Mutations in a minibinder against UPF0102 protein CJ255_10935

The starting design is a 66-residue minibinder: MTLEEFERLAREIQEAVAAGKIPRELPAKEPSSERRGKGGRERIYHYTKEESLALNRGFVERQLRQ

Its target is UPF0102 protein CJ255_10935 from Chloroflexota, or possibly one domain of it: MSGANTPLARRNLGLCGEAAAAAHLRRAGWHIIARNWRCSVGEIDLIAQRGGLLAFVEVRTRRAGMLQGPSPEESITPTKARRLVTLAYSYLEAAAIPPDSLWRIDLIAVELDYSGRVVRLTQIEHAVEGET

Here is the predicted structure of the unmutated complex.
């Protein structure tokens, strides 16, 4: 158990949480457009579409019962929010999405138990205001 | 996650699939709670063991292909 916090273990946890978030969204009728979409300024964890709405999804993954820091559903910092908006606009430009298309930024917090099972998932819709 | 955790999870998923306990496609899960905050709607979902295995299945299958 003492090796669970290695850099590799942390990376696998994040990948597990992102996959769970994607599966959750698919069951809710979302089509996953991209995972880990990258551009020069960073990466978007998930991009999903349902009907006429495009969601850029930030995924946070933690072990259940952690006693450090804010809860997984805590608000995104202003600095992170600005980066997410920049990333969203970068995707819209790269994919030639019409400027009047509906889009938003969501947060999904995934909590895993020590067996790796999803215990709780919190989705905060429109977690970042889209105005610049 | 450790290799031991991953292998346990993989076995649990394989056993649940073989026993017919987790279908390949599940309907949308209803949230346990909803509230409207200043940033937007917050929805919280609590997963049972079998529901959680269904969410983890894709991750496990992809890792096994590598």
């Amino acid at each position: 158990m003492s090796g669970a916090n290695t850099p590799l273990a942390r990376r696998n946890l994040g990948l597990c949480g992102e996959a769970a978030a994607a599966a959750h969204l698919r069951r809710a009728g979302w089509h996953i457009i991209a995972r880990n979409w990258r551009c020069s300024v960073g990466e978007i964890d998930l991009i999903a579409q349902r009907g006429g709405l495009l969601a850029f999804v930030e995924v946070r993954t933690r072990r259940a019962g952690m006693l450090q820091g804010p809860s997984p559903e805590e608000s995104i910092t202003p600095t992170k929010a600005r980066r997410l908006v920049t990333l969203a606009y970068s995707y819209l430009e790269a994919a030639a999405i019409p400027p009047d298309s509906l889009w938003r930024i969501d947060l999904i917090a995934v909590e895993l138990d020590y067996s790796g099972r999803v215990v709780r998932l919190t989705q905060i819709e429109h977690a970042v205001e889209g105005e610049t | 996650m450790t290799l031991e955790e991953f292998e346990r999870l993989a076995r649990e998923i394989q056993e649940a699939v073989a026993a017919g306990k987790i279908p390949r496609e599940l309907p949308a899960k209803e949230p346990s709670s909803e509230r409207r905050g200043k940033g937007g709607r917050e929805r919280i979902y609590h997963y049972t063991k079998e529901e959680s295995l269904a969410l983890n299945r894709g991750f496990v299958e992809r890792q096994l292909r590598q």

All structures here are computational predictions, and each mutation's effect is computed at the interface rather than measured.

The binder's second strand pairs backbone to backbone with target Val119, Leu121, Gln123 and Glu125. Its second helix lays Leu55 and Phe59 against the target helix that carries Cys16 and His24. From its first helix, Glu5 and Glu12 form salt bridges with target Arg63 and Arg117, respectively.

First mutant, L9V+L55F+R62A: predicted to be a far worse binder than the start. It cannot be placed reliably on the target, so its contacts are unknown. Binder Leu55 normally fits against target Ala23, His24 and Val118, where a phenyl ring may be too bulky, but the other two mutations could also be responsible.

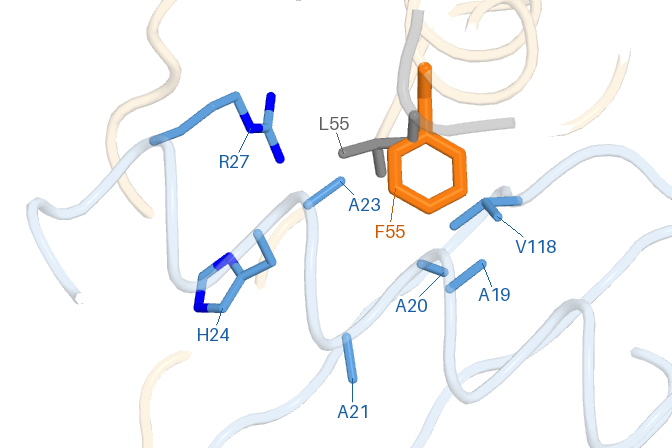
L55F, with the old side chain in gray, the new in orange, and target residues including Ala23, His24 and Val118 in blue. Here and below, any dashes link polar atoms that lie close in one sampled model; only those that persist from model to model count as bonds in the text.

Carrying E12K+L26Y+E51D, the modelled complex appears less stable than the start. Binder Asp51 gains a salt bridge with target Arg27, and binder Tyr26 rests on that arginine as the leucine did. Reversing the charge at position 12 removes the salt bridge with target Arg117, a loss that may outweigh the gain.

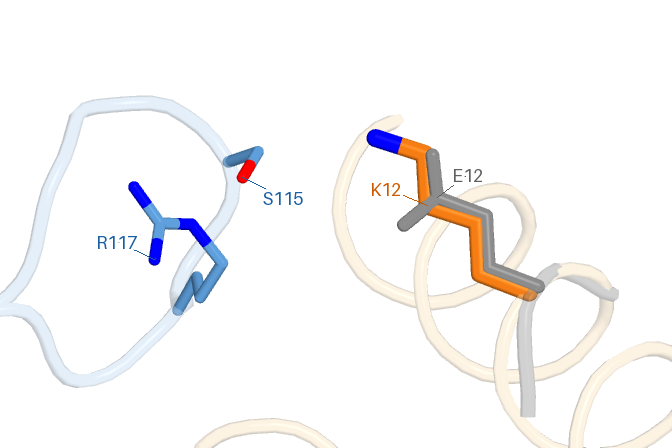
E12K beside target Ser115 and Arg117.

In the E5Y+S52V mutant, the binder's predicted hold is far weaker, and no dependable binding arrangement emerges. Tyrosine lacks the charge that pairs binder Glu5 with target Arg63, while a branched valine may crowd the spot where binder Ser52 meets target Arg117 and Val118.

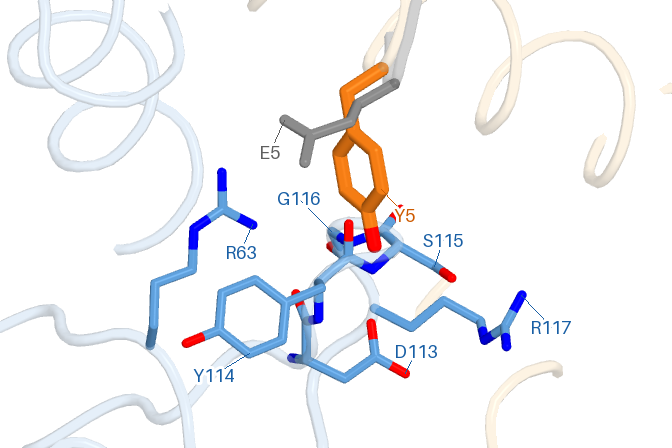
E5Y laid onto the earlier design's pose, near target Arg63, Tyr114 and Ser115.

Mutant M1F+R62Y has diminished predicted binding. Binder Met1 lies on target Cys16, and phenylalanine extends that contact to target Leu13, Arg63, Leu112 and Gly116. Replacing binder Arg62 removes a positive charge near target Arg35. Both changes look helpful, so the contacts do not explain the result.

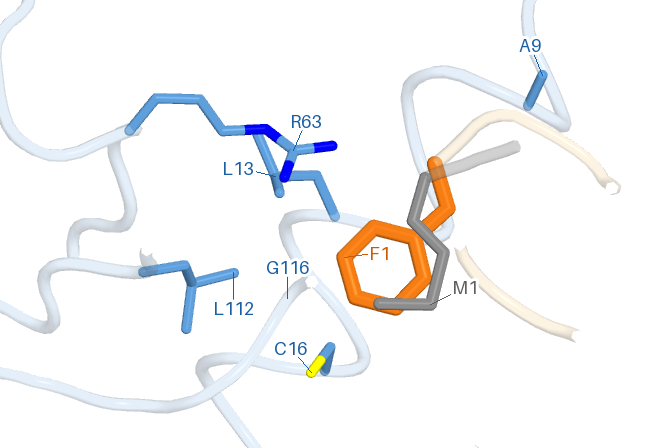
M1F among target Leu13, Cys16, Arg63 and Leu112.

H46W appears inconsequential for predicted binding. The larger ring keeps the histidine's contact with target Arg120 and adds target Val119, without evident benefit. The starting sequence remains the best design so far.

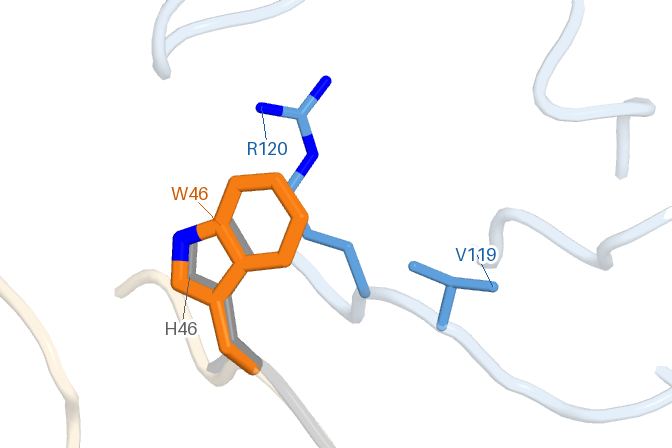
H46W beside target Val119 and Arg120.

Next, L26P+Q63M: predicted to be a better binder. Binder Pro26 still leans on target Arg27 and adds a backbone hydrogen bond to it. Proline restricts the backbone and may steady this loop. Elsewhere, binder Glu5 gains a hydrogen bond to the backbone of target Gly116. Position 63 has no lasting target contact before or after, though its contribution cannot be separated. Both mutations carry forward.

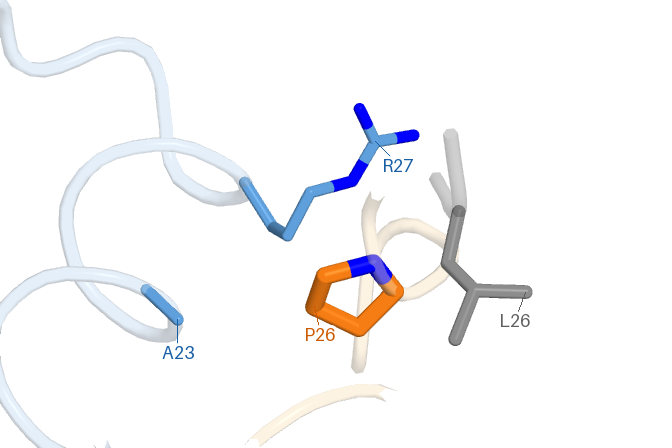
L26P beside target Ala23 and Arg27.

With M1N+L9T+P26W, the computed complex appears far less stable than the best design so far. Binder Asn1 loses methionine's packing against target Asn12, Leu13 and Cys16, along with the backbone bond to target Ala9. Binder Thr9 comes off target Gly116, and binder Trp26 touches target Arg27 without the hydrogen bond. The salt bridge from binder Glu5 also disappears, suggesting that the whole N-terminal end loosens.

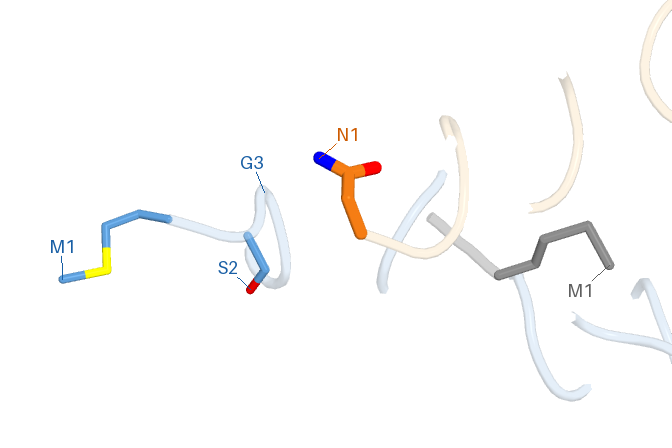
M1N near target Met1, Ser2 and Gly3, with the old binder laid onto the new pose.

In the K49R mutant, the predicted hold is essentially unchanged. Either side chain lies against target Arg117, so the swap keeps both the packing and the closeness of two positive charges. Lysine stays.

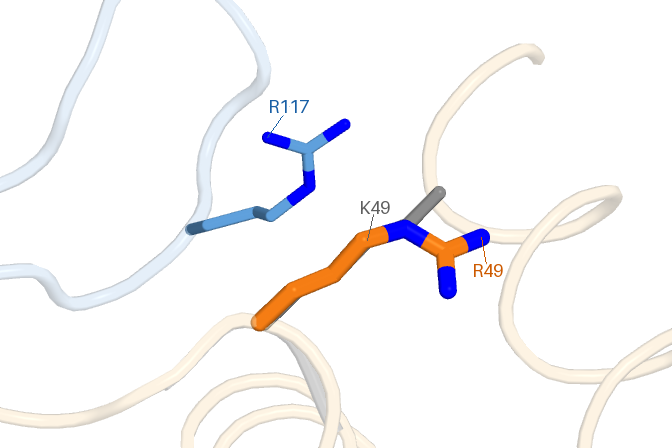
K49R beside target Arg117.

Mutant T2V+E5L+R43H shows reduced computed binding. Binder Leu5 gives up the salt bridge with target Arg63 and the hydrogen bond to target Gly116. Binder His43 keeps the strand pairing but trades a salt bridge with target Glu125 for a hydrogen bond, and binder Val2 leaves target Ala4. The lost charge pairs are a plausible cause.

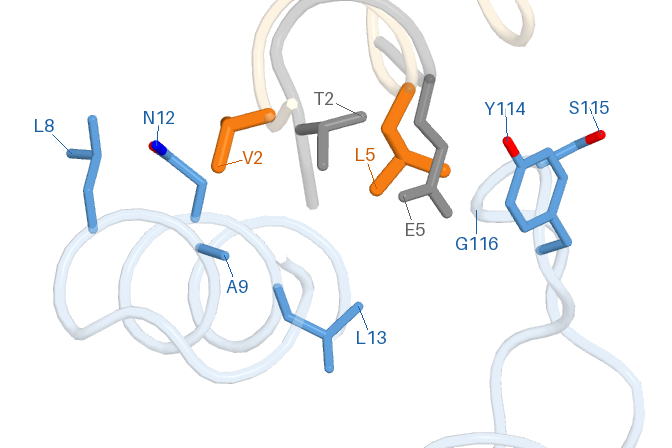
E5L and T2V with target Leu8, Asn12, Ser115 and Gly116.

T2S+H46E+R62E appears neutral for predicted binding. Binder Glu46 turns a packing contact with target Arg120 into a salt bridge, and position 62 no longer sets a like charge near target Arg35. However, binder Ser2 loses target Ala4, and binder Tyr47 loses its hydrogen bond to target His24. Gains and losses may cancel, and the mutations are not kept.

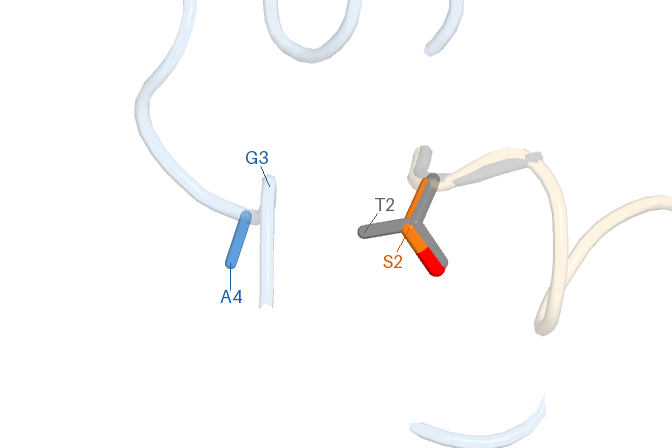
T2S near target Gly3 and Ala4.

Next, G39N+R41V+G58P: expected to bind better than the best design so far. Binder Gly39 only grazes the target, whereas asparagine settles against target His126 and Glu129. Binder Val41 retains the backbone bond to target Glu125, and valine generally suits strands. Position 58 makes no consistent contact as glycine or proline. The new loop contact may help, but no mutation is isolated here. All three carry forward.

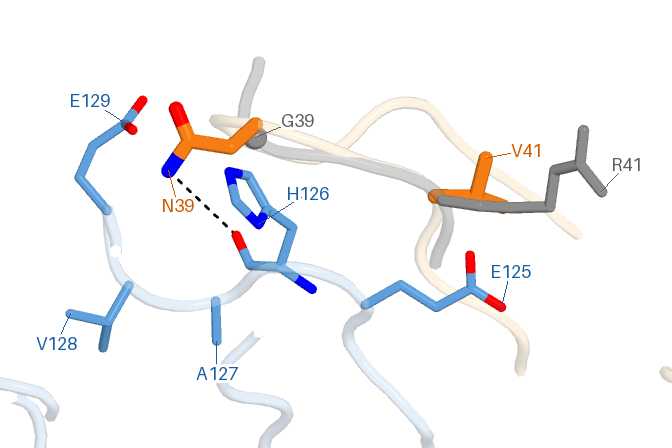
G39N and R41V alongside target Glu125 through Glu129.

Carrying N39D+P58L, the modelled complex appears much less stable. Binder Asp39 replaces asparagine's packing with a negative charge near target Glu129, which probably repels it. Binder Leu58 only brushes the target, while binder Tyr47 and Leu55 lose contacts with target His24. Either site could account for the drop.

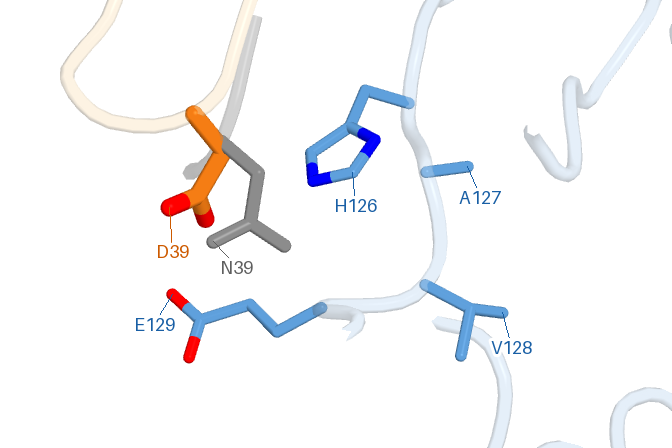
N39D alongside target His126 through Glu129.

In the E5D+Y45A mutant, the predicted hold is far weaker, and the binder's placement becomes uncertain. Aspartate keeps the charge of binder Glu5 but may be too short to reach target Arg63. Alanine removes the ring that binder Tyr45 sets against target His24 and Leu121.

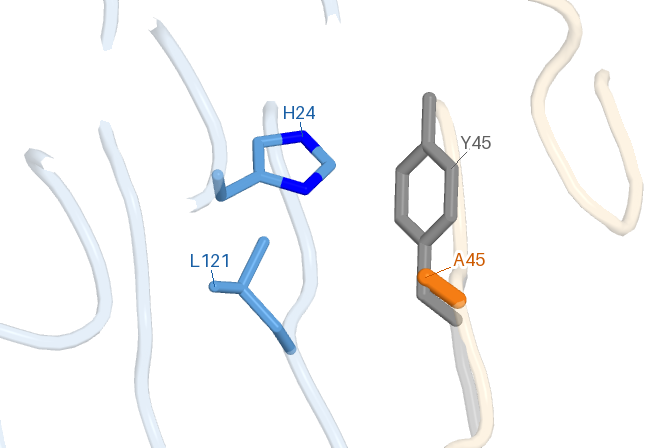
Y45A beside target His24 and Leu121.

Mutant N56Q has enhanced predicted binding. Binder Asn56 hydrogen-bonds to the backbone of target Gly116. Glutamine keeps that bond, adds one to the backbone of target Val118, and rests against target Arg117 and Val118. The extra methylene seems to give the amide the reach this loop needs. The gain belongs to this mutation alone, and it carries forward.

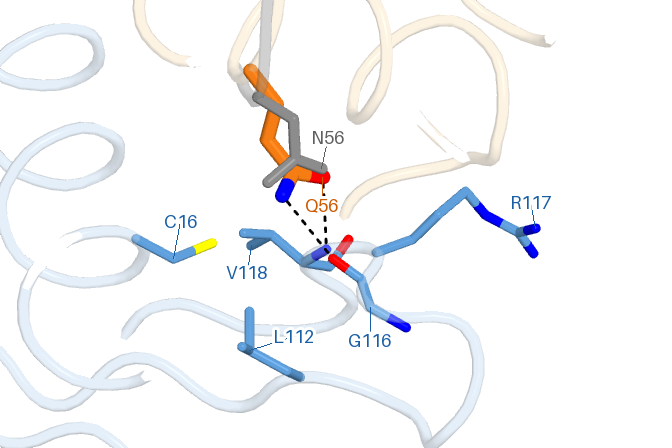
N56Q with target Gly116, Arg117 and Val118.

R35M appears severely detrimental to predicted binding. Binder Arg35, on the first strand, has no persistent target contact, yet the mutant yields no trustworthy complex. The contacts offer no explanation, though an effect on the binder's own fold is possible.

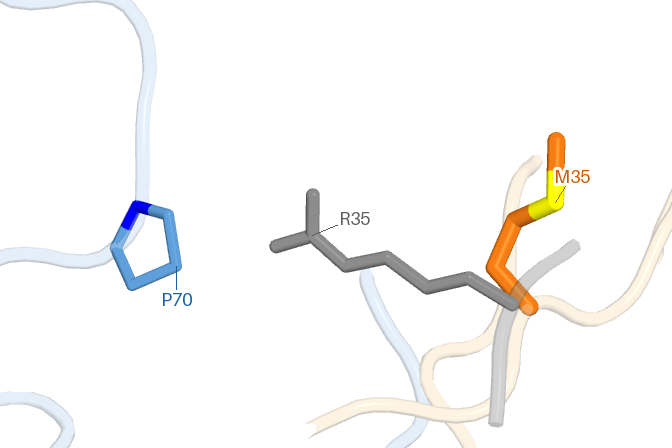
R35M laid onto the earlier design's pose, with target Pro70.

Next, A28L+K29I+Y45N: predicted to be a worse binder. Binder positions 28 and 29, previously at the fringe of the interface, now press against target Arg27, and the latter adds a backbone hydrogen bond. Binder Asn45 keeps its backbone bond to target Leu121 but no longer packs against it. Losing the aromatic ring may cost more than the loop gains, consistent with the mutant containing Y45A.

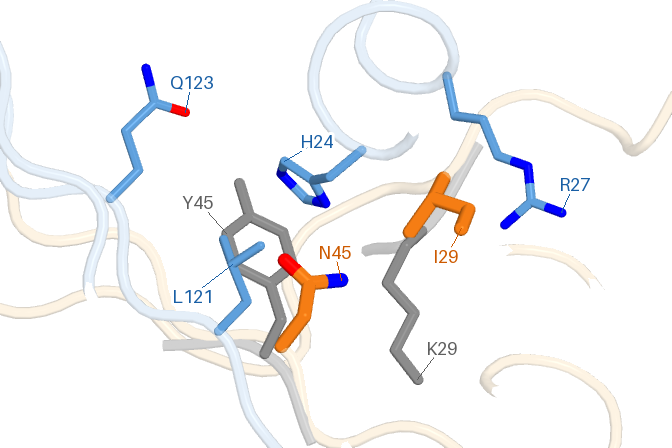
Y45N and K29I with target His24, Arg27, Leu121 and Gln123.

With R43K, the computed complex appears about as stable as the best design so far. Lysine preserves the backbone bond to target Gln123 and the salt bridge with target Glu125, suggesting that either positive side chain serves. Binder Asn39 loses touch with target His126 at no clear cost. Arginine stays.

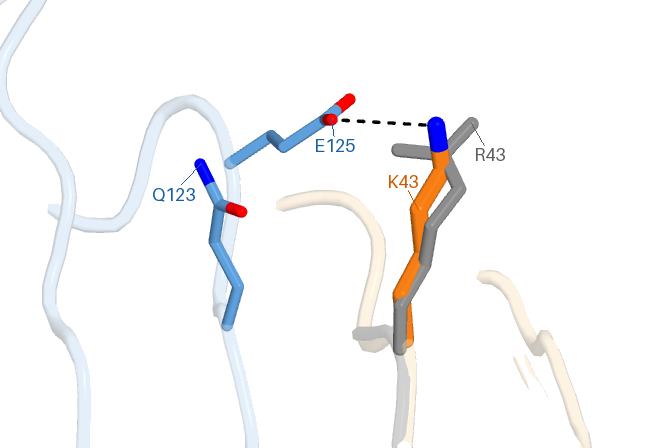
R43K beside target Gln123 and Glu125.

The best design overall carries L26P+G39N+R41V+N56Q+G58P+Q63M. It is predicted to bind far better than the start, and its interface is modelled with confidence.

Final sequence: MTLEEFERLAREIQEAVAAGKIPREPPAKEPSSERRGKNGVERIYHYTKEESLALQRPFVERMLRQ

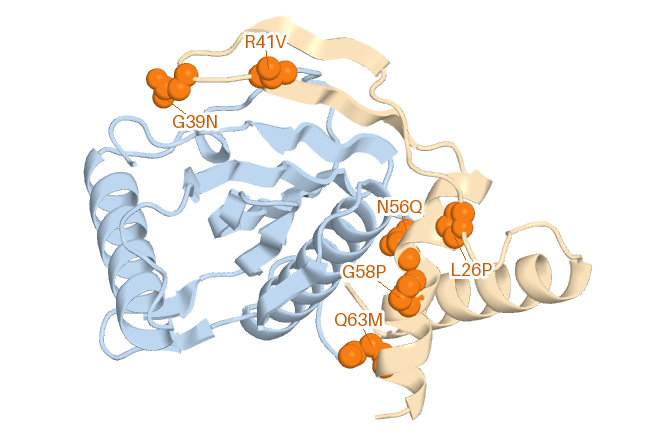
The final complex, with the target in pale blue, the binder in pale orange, and side chains that differ from the start as orange spheres.

The predictions favor a binder whose strand, at positions 41 to 47, pairs with target Val119 through Glu125. Along it, they favor an aromatic ring at 45 against target His24 and Leu121, and arginine or lysine at 43 facing target Glu125. Binder Leu55 and Phe59 supply hydrophobic packing on the target helix, and glutamine at 56, reaching the backbone of target Gly116 and Val118, is the best-supported single choice. Glutamates at binder positions 5 and 12 complement target Arg63 and Arg117, while proline at 26 and neutral asparagine at 39 accompany predicted gains. Evidence for those four positions, and for 45, comes only from combined mutations.

The predictions disfavor mutants that remove those salt bridges, shrink binder Tyr45, place an acid beside target Glu129, or replace binder Met1 or Arg35. Binder positions 46 and 49 tolerate the substitutions tried. Added contacts from a bulkier side chain are not enough on their own to improve predicted binding.